# A minibinder against a Xanthomonadaceae tail assembly chaperone

A tryptophan on one of the target's helices marked the binding site, with charged residues beside it and an acidic loop nearby. The target was a tail assembly chaperone from Xanthomonadaceae, possibly a single domain of it, and the binder was a helical protein of 72 residues. All structures and binding outcomes here were computed predictions, and none was measured.

Target: MARIKLLKTRTVVRPCELTQFDEDGKAHQFKVRIRFVVISREQWEAMTNSDDDRLLYDVVVDRIEDEIEGDDGSVLTPEDAKAAIRGDLSLTAQVVDHFMELNFGAAAKNARRSRAR

Starting binder: SQPKVQRRIANIERLLVEGVQDEEIRAELLERLEDLAERVEEVGDDEEALEELQEEASEVFHEVMDAIEAQN

Predicted starting complex, target first:
């Protein structure tokens, strides 16, 4: 009987421009490299059948690859940087949009076409 | 089982709400998921009926994924 081998999880680092609004509604833009988990349609379907109830951000963001300064001026650890962005719903939504473009955009469509051939 | 199907529907709904930006498509698919959730509650432990509802949920999942791909 043949053994079933699951595909290894793949990650890709992408530079993402994010926008944060201050108290006066003024936009502040910064660029951050984010490591995303690449997820196939089959993997998405499997996740819907599982007990995994995490928010999409928590599923797709592996690590923030740049240093982010905390409120007290210290450099956040990667885990704390990921959590800091998660705490801002506007930033979280923007990060998920970047993921969607990466995972379902032109590069993802090209990979699917090559595999189908 | 009923709780497994309910979790699947909830997971698909989360993907729909966070991933599909077209308001008309999102509303249509959300209505279908809500109908499925009600029917899952109505069928109880009927394994055959639950399996049919699982198949319908899978159809909605693929429509959600198609919508996400089309907008990107």
């Amino acid at each position: 009987m043949a053994r079933i081998k699951l595909l290894k999880t793949r990650t890709v680092v992408r530079p993402c421009e994010l926008t944060q609004f201050d108290e006066d509604g003024k936009a502040h833009q910064f660029k951050v490299r984010i490591r995303f988990v690449v997820i196939s349609r089959e993997q998405w379907e499997a996740m819907t059948n599982s007990d995994d109830d995490r928010l999409l951000y928590d599923v797709v963001v592996d690590r923030i690859e740049d240093e982010i300064e905390g409120d007290d001026g210290s450099v956040l650890t990667p885990e704390d940087a990921k959590a800091a962005i998660r705490g801002d719903l506007s930033l979280t939504a923007q990060v998920v949009d970047h993921f969607m473009e990466l995972n379902f955009g032109a590069a993802a469509k090209n990979a699917r076409r090559s595999r189908a051939r | 089982s009923q709780p497994k199907v309910q979790r699947r529907i909830a997971n698909i709904e989360r993907l729909l709400v966070e991933g599909v930006q077209d308001e008309e498509i999102r509303a249509e698919l959300l209505e279908r998921l809500e109908d499925l959730a009600e029917r899952v509650e109505e069928v109880g432990d009927d394994e055959e009926a639950l399996e049919e509802l699982q198949e319908e949920a899978s159809e909605v999942f693929h429509e959600v994924m198609d919508a996400i791909e089309a907008q990107n």

Binder helix 1 ran from target T48 past the acidic loop to L56, while helix 3 lay across target R41, W44, E45 and F104. Each trial mutated the binder and was compared with the running best, initially the starting design.

## The two binding helices

Trial 1 made F61Y/M65D/N72I. F61 had packed against target R41, W44, E45 and T48, M65 against R41, W44 and F104, and N72 against F104. The predicted result was a large loss of binding, with no reliable docking arrangement. Placing a carboxylate against aromatic rings may have been costly, although the mutations were not separated.

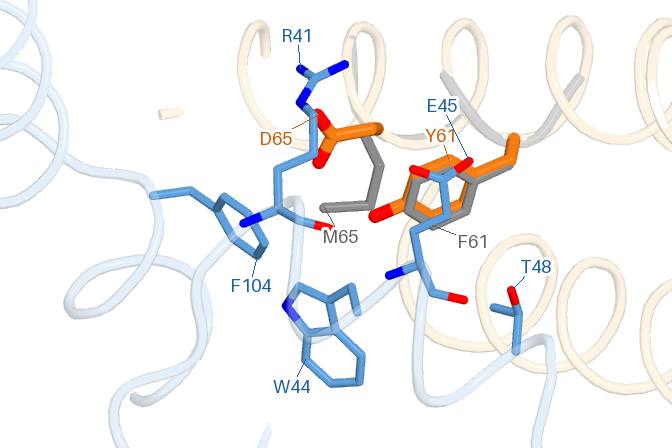
F61Y and M65D overlaid on the earlier pose near target R41, W44 and F104, with old side chains gray, new ones orange and target residues blue. Dashes in these pictures mark polar contacts in a single prediction; only those that persist from model to model count as bonds in the text.

Trial 2 applied N11Q/R14N/E18D to helix 1. N11 had hydrogen-bonded to the target T48 backbone, while R14 and E18 lay against target D53 and L56. The set seemed to hurt predicted binding, and its placement was uncertain. Each mutation altered side-chain length, which could have put polar groups out of register.

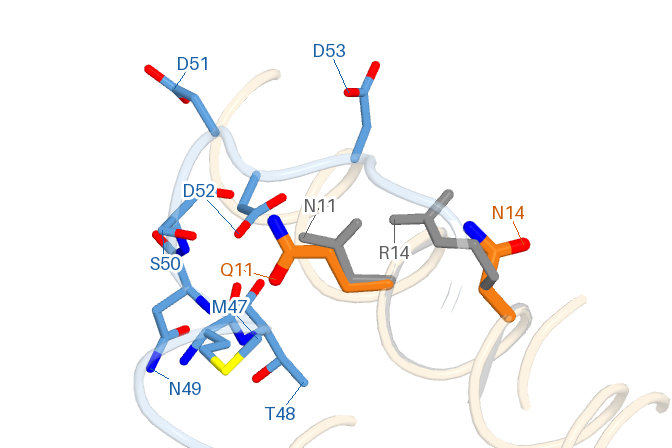
N11Q and R14N overlaid on the earlier pose near target T48 and D53.

Trial 3 introduced R7K/Q21R/Q71D. R7 had formed a salt bridge with target D51, Q21 had grazed target D97, and Q71 had no steady contact. Predicted affinity improved, and this became the running best. K7 kept the bridge, R21 still only grazed D97, and D71 stayed clear. Elsewhere, R8 gained a hydrogen bond to target T48, E18 gained one to the target L56 backbone, and N72 packed against target E101. A subtly better fit was possible, but no single mutation could be credited.

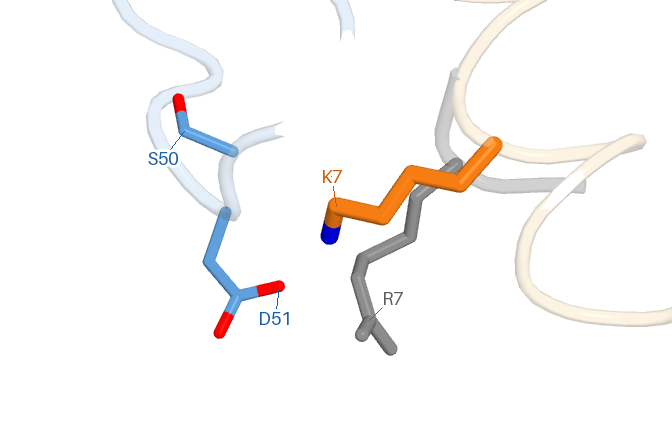
R7K beside target S50 and D51.

Trial 4 tested L15Y/H62D/N72T. L15 had packed against target W44 and L56, H62 had hydrogen-bonded to target R41, and N72 had contacted target M100 and E101. The model returned a loss of binding. Y15 added target T48 and D62 formed a salt bridge with R41, but T72 made only glancing contacts. S58 also lost its hydrogen bond to target E45, and F61 its packing on R41, suggesting a less well seated helix 3.

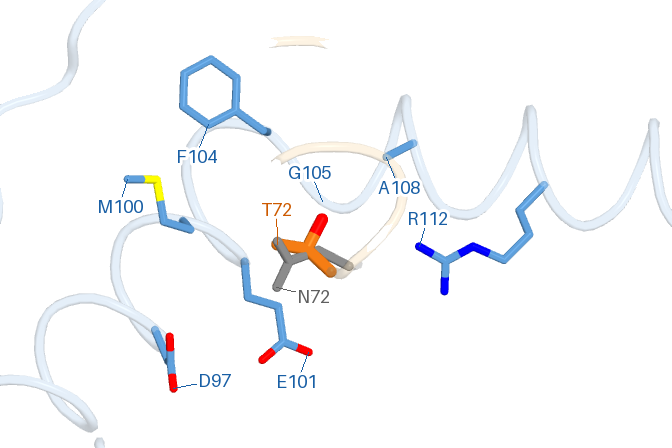
N72T near target M100, E101 and F104.

## Target T48 and the loop beyond it

Trial 5 combined I12L/E18D/S58M. I12 had rested on target T48, E18 had hydrogen-bonded to the target L56 backbone, and S58 to target E45. Predicted binding appeared to suffer greatly, and no dependable complex emerged. Aspartate may have been too short to reach the backbone, and methionine could not replace the serine hydroxyl.

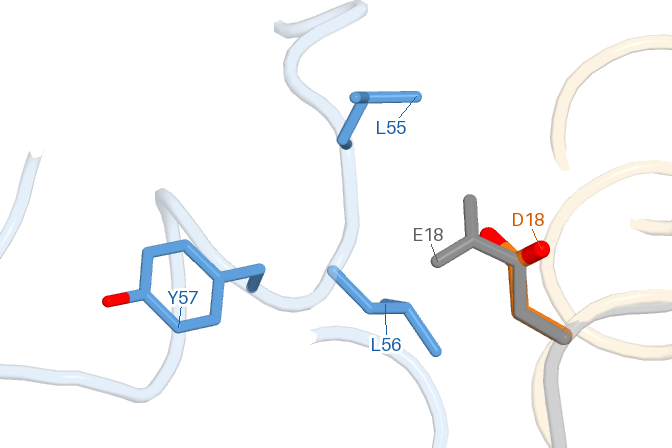
E18D overlaid on the earlier pose near target L55, L56 and Y57.

Trial 6 made N11G/R14L/M65R. N11 had hydrogen-bonded to the backbone of target T48 and S50, R14 had touched target D53, and M65 had covered target R41, W44 and F104. Predicted affinity was severely compromised, with the binder's position unresolved. Plausible causes included the missing amide, a leucine facing the acidic loop and an arginine facing R41.

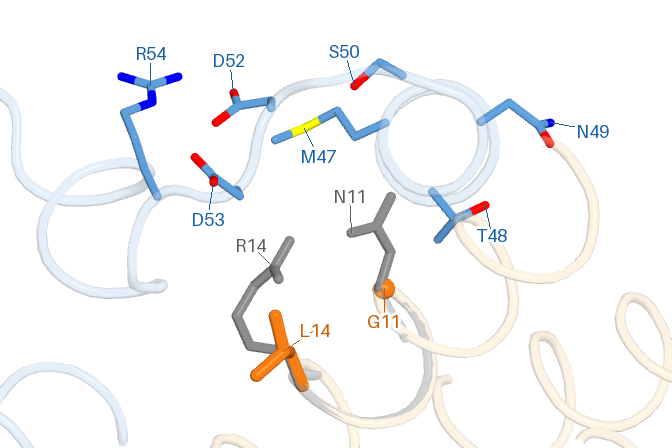
R14L and N11G overlaid on the earlier pose near target T48, S50 and D53.

Trial 7 introduced N11F/D66T/N72A, replacing that same amide, the D66 salt bridge to target R41, and the N72 contacts with target M100 and E101. A large loss of binding was predicted. F11 packed against target W44, M47 and T48, T66 only brushed R41, and the A72 backbone hydrogen-bonded to target R112. H62 lost its backbone bond to R41. The added packing apparently did not repay the lost polar interactions.

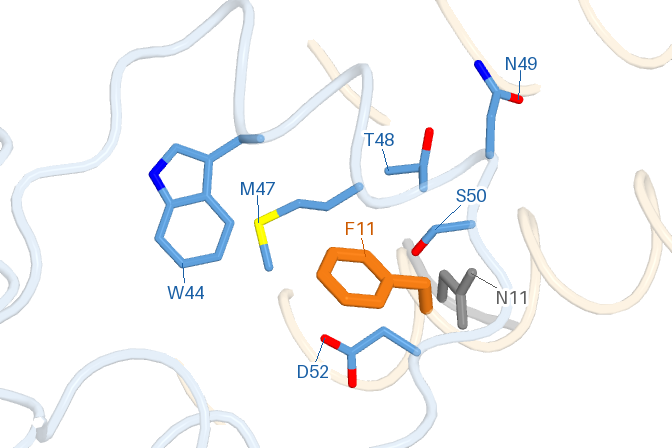
N11F beside target W44, M47 and T48.

Trial 8 tested I12T/E18Y/N72I. I12 had packed on target T48, while E18 and N72 had hydrogen-bonded to the backbone of target L56 and E101, respectively. The set looked very damaging to predicted binding and gave no trustworthy arrangement. A smaller, more polar residue against T48 and the loss of the E18 carboxylate could both have contributed.

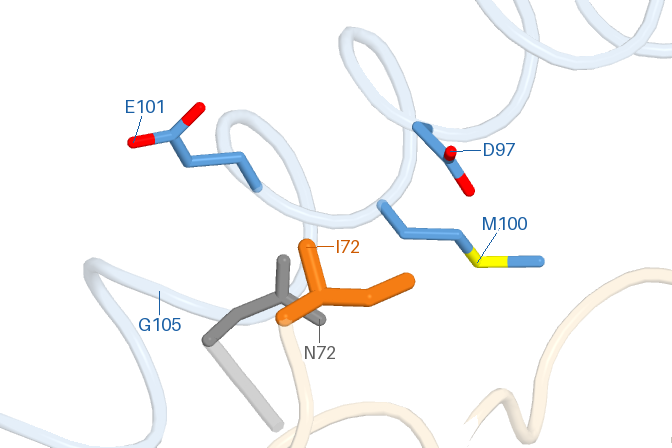
N72I overlaid on the earlier pose near target M100 and E101.

## Around target W44 and L56

Trial 9 installed N11Y/L15Y/M65Y. N11 had bonded to the target backbone at T48 and S50, while L15 and M65 both touched target W44. Computed affinity fell sharply, and the binder shifted. Y11 reached W44, Y15 touched only target L56, and Y65 added a hydrogen bond to the target R41 backbone. I12 left T48, R14 left target D53, and E18 lost its bond to L56. The rings together probably crowded helix 1 out of position.

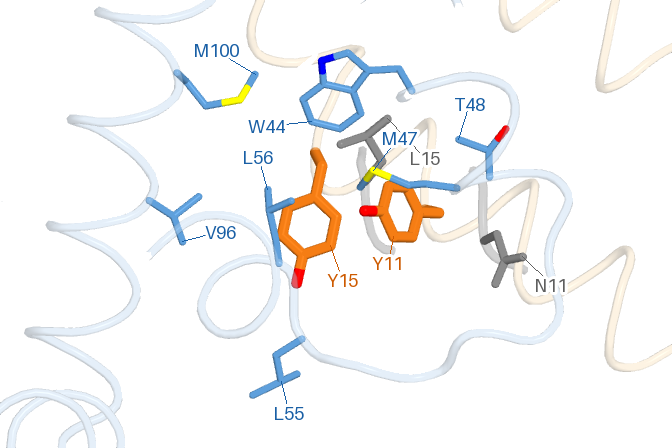
N11Y and L15Y near target W44, M47, T48 and L56.

Trial 10 applied I12V/R14V/Q54E. I12 had contacted target T48, R14 had contacted target D53, and Q54 had skimmed target N49. The modelled result was far weaker binding. V12 and E54 made no steady contact, and V14 packed on target L56 instead. R8, N11 and E18 each lost a hydrogen bond, and E18 sat near the like-charged target D97. The shorter side chains probably left helix 1 poorly supported.

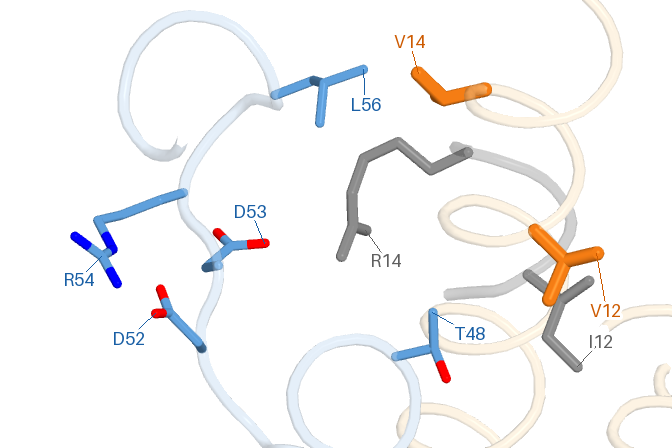
R14V and I12V near target T48, D53 and L56.

## Helix 3, from target R41 to F104

Trial 11 made K7R/F61M/D66K. K7 and D66 had formed salt bridges with target D51 and R41, and F61 had covered target R41, W44, E45 and T48. The set seemed to harm predicted binding badly, leaving the docking uncertain. Arginine at position 7 had bridged to D51 before, so the charge reversal facing R41 was a likelier cause.

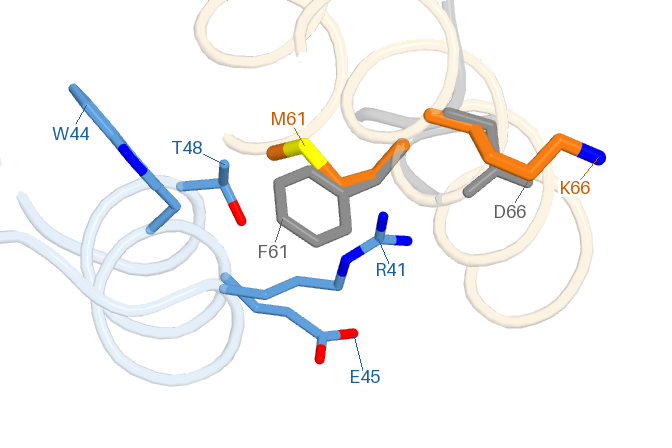
F61M and D66K overlaid on the earlier pose near target R41, W44 and E45.

Trial 12 combined L15Y/I68W/N72T. L15 had touched target W44 and L56, I68 target M100 and F104, and N72 target M100 and E101. Predicted affinity rose, and the variant became the running best. W68 spanned W44, M100 and F104, Y15 added target T48, and T72 grazed target R113. R14 gained packing on target R54 and L55, and E18 on L55, while F61 and H62 lost contacts with target R41. The variant differed from trial 4 only in having W68 and keeping H62. The broad indole plausibly suited the hydrophobic patch, though the histidine may also have mattered.

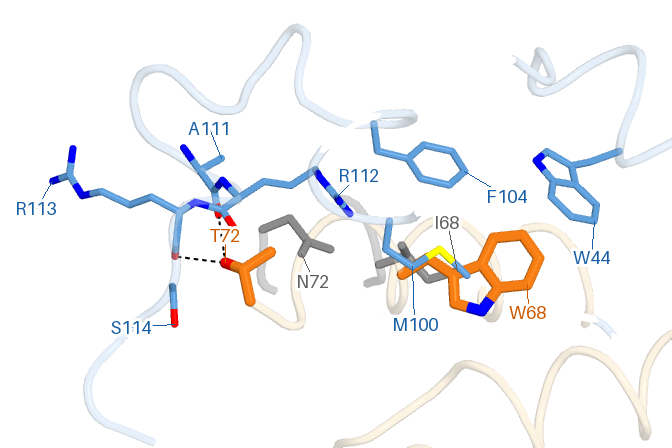
N72T and I68W near target W44, M100, F104 and R113.

## Around target E45

Trial 13 introduced I12L/S58N/F61M. I12 had packed on target T48, S58 had hydrogen-bonded to target E45, and F61 had touched both, along with target W44. The prediction was a large loss of binding, with no credible placement. As in trial 5, changing the branching at position 12 and enlarging position 58 may have spoiled a close fit.

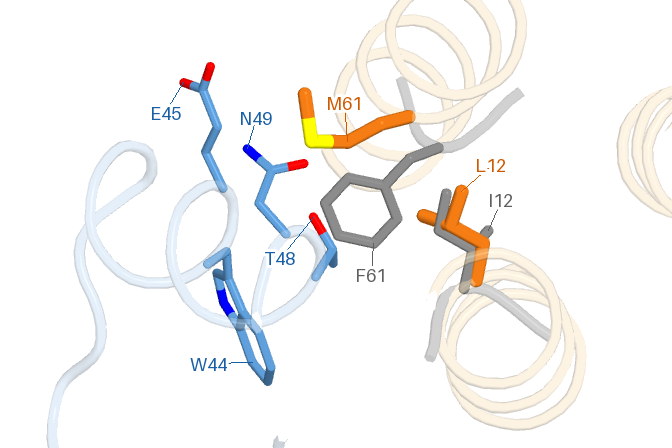
F61M and I12L overlaid on the earlier pose near target W44, E45 and T48.

Trial 14 tested A37L/F61M/H62D. A37, on helix 2, had no steady target contact, F61 had packed on target W44, E45 and T48, and H62 had hydrogen-bonded to E45. The set appeared roughly neutral for predicted binding and was not kept. L37 remained out of contact, and M61 retained W44 and T48. D62 bonded to target R41 through its own backbone but put a negative charge near E45, effects that may have offset each other.

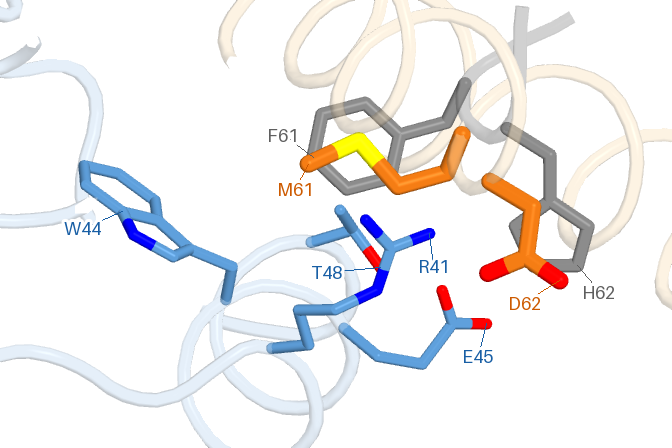
F61M and H62D with target R41, W44, E45 and T48.

Trial 15 applied R8K/D66E/E69D. R8 had formed a salt bridge with target E45 and a hydrogen bond with target T48, while D66 and E69 both bridged to target R41. Predicted affinity was greatly reduced. All of these bridges disappeared: K8 hydrogen-bonded to target N49, E66 made no steady contact, and D69 kept only its packing on target F104. Since every charge was preserved, side-chain reach and geometry probably mattered.

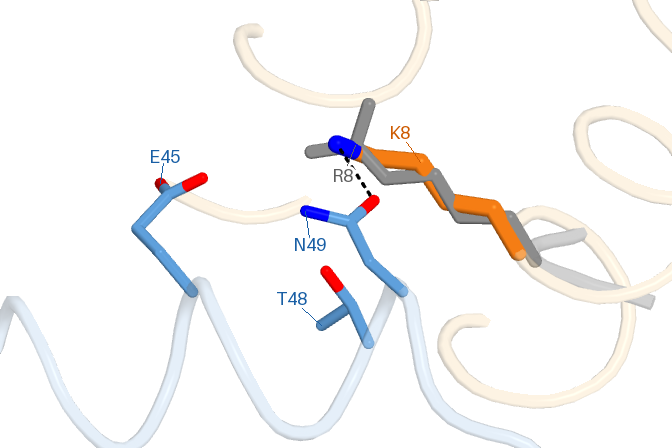
R8K beside target E45, T48 and N49.

Trial 16 made F61M/H62D/V64I. F61 had lain against target W44, E45 and T48, H62 had bonded to E45, and V64 had no steady target contact. The computed result was an improvement in binding, making this the running best. M61 touched only T48, D62 behaved as in trial 14, and I64 stayed off the target. The contacts did not explain the gain. The variant differed from trial 14 only in having I64 and keeping A37, so packing within the binder may have been responsible.

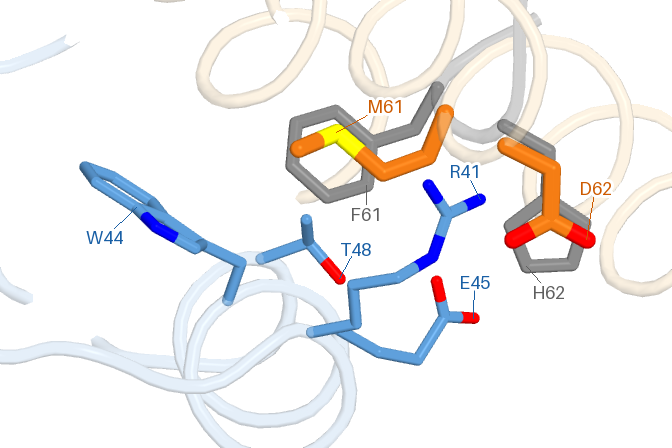
F61M and H62D near target R41, E45 and T48.

Trial 17 combined G19L/M65H/D66N. G19 had sat close to target L56 and M100, M65 had packed on target R41 and W44, and D66 had bridged to R41. The set seemed to weaken predicted binding drastically, and no reliable complex formed. Added bulk at position 19, a polar ring at 65 and a neutralized charge at 66 were all possible causes.

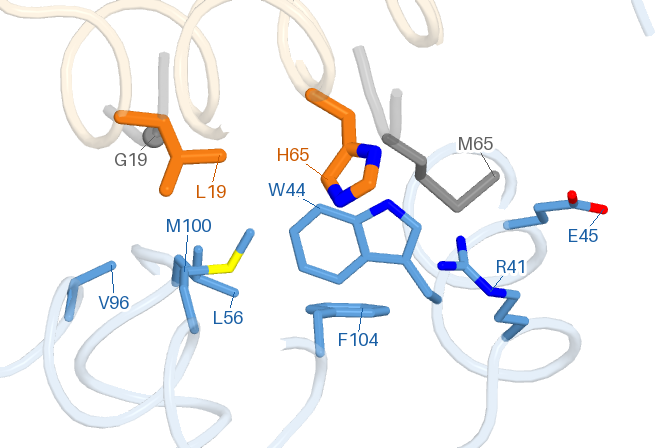
G19L and M65H overlaid on the earlier pose near target R41, W44, L56 and M100.

## What the target favored

The best design overall came from trial 16 and carried R7K/L15Y/Q21R/F61M/H62D/V64I/I68W/Q71D/N72T. It was predicted to bind far better than the starting design, with a confidently modelled interface.

Final binder: SQPKVQKRIANIERYLVEGVRDEEIRAELLERLEDLAERVEEVGDDEEALEELQEEASEVMDEIMDAWEADT

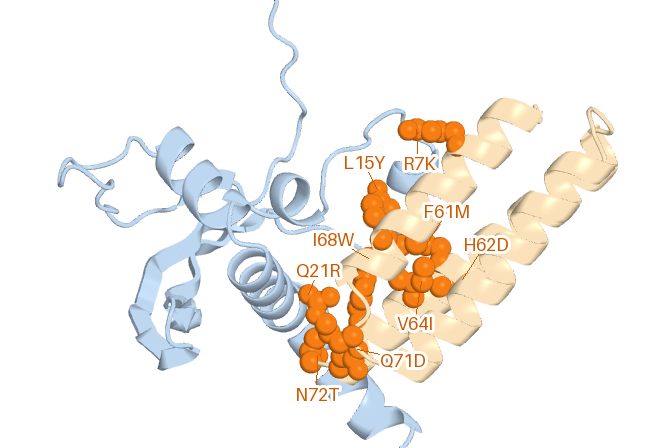
The final complex, with the target pale blue, the binder pale orange and side chains that differ from the start as orange spheres.

Because mutations came in groups, preferences at single positions remained inferences. The predictions favored large nonpolar surfaces around target W44: binder Y15 toward L56, W68 toward M100 and F104, and methionine at 65. Target T48 was best served by isoleucine at binder position 12, with methionine or phenylalanine at 61.

Around this core, the predictions favored polar side chains of particular lengths. Binder D66 and E69 paired with target R41, and binder R8 and the small S58 with target E45. Binder N11, R14 and E18 hydrogen-bonded to the target backbone between T48 and L56, while the basic K7 and R21 faced target D51 and D97. Binder positions 61, 62 and 72 accepted substitutions in some combinations.

Every variant that changed binder position 8, 11, 12, 14, 18, 58, 65 or 66 had weaker predicted binding. The predictions thus argued against trading backbone hydrogen bonds for bulk, placing positive charge opposite target R41, or assuming that a similar side chain would preserve a salt bridge.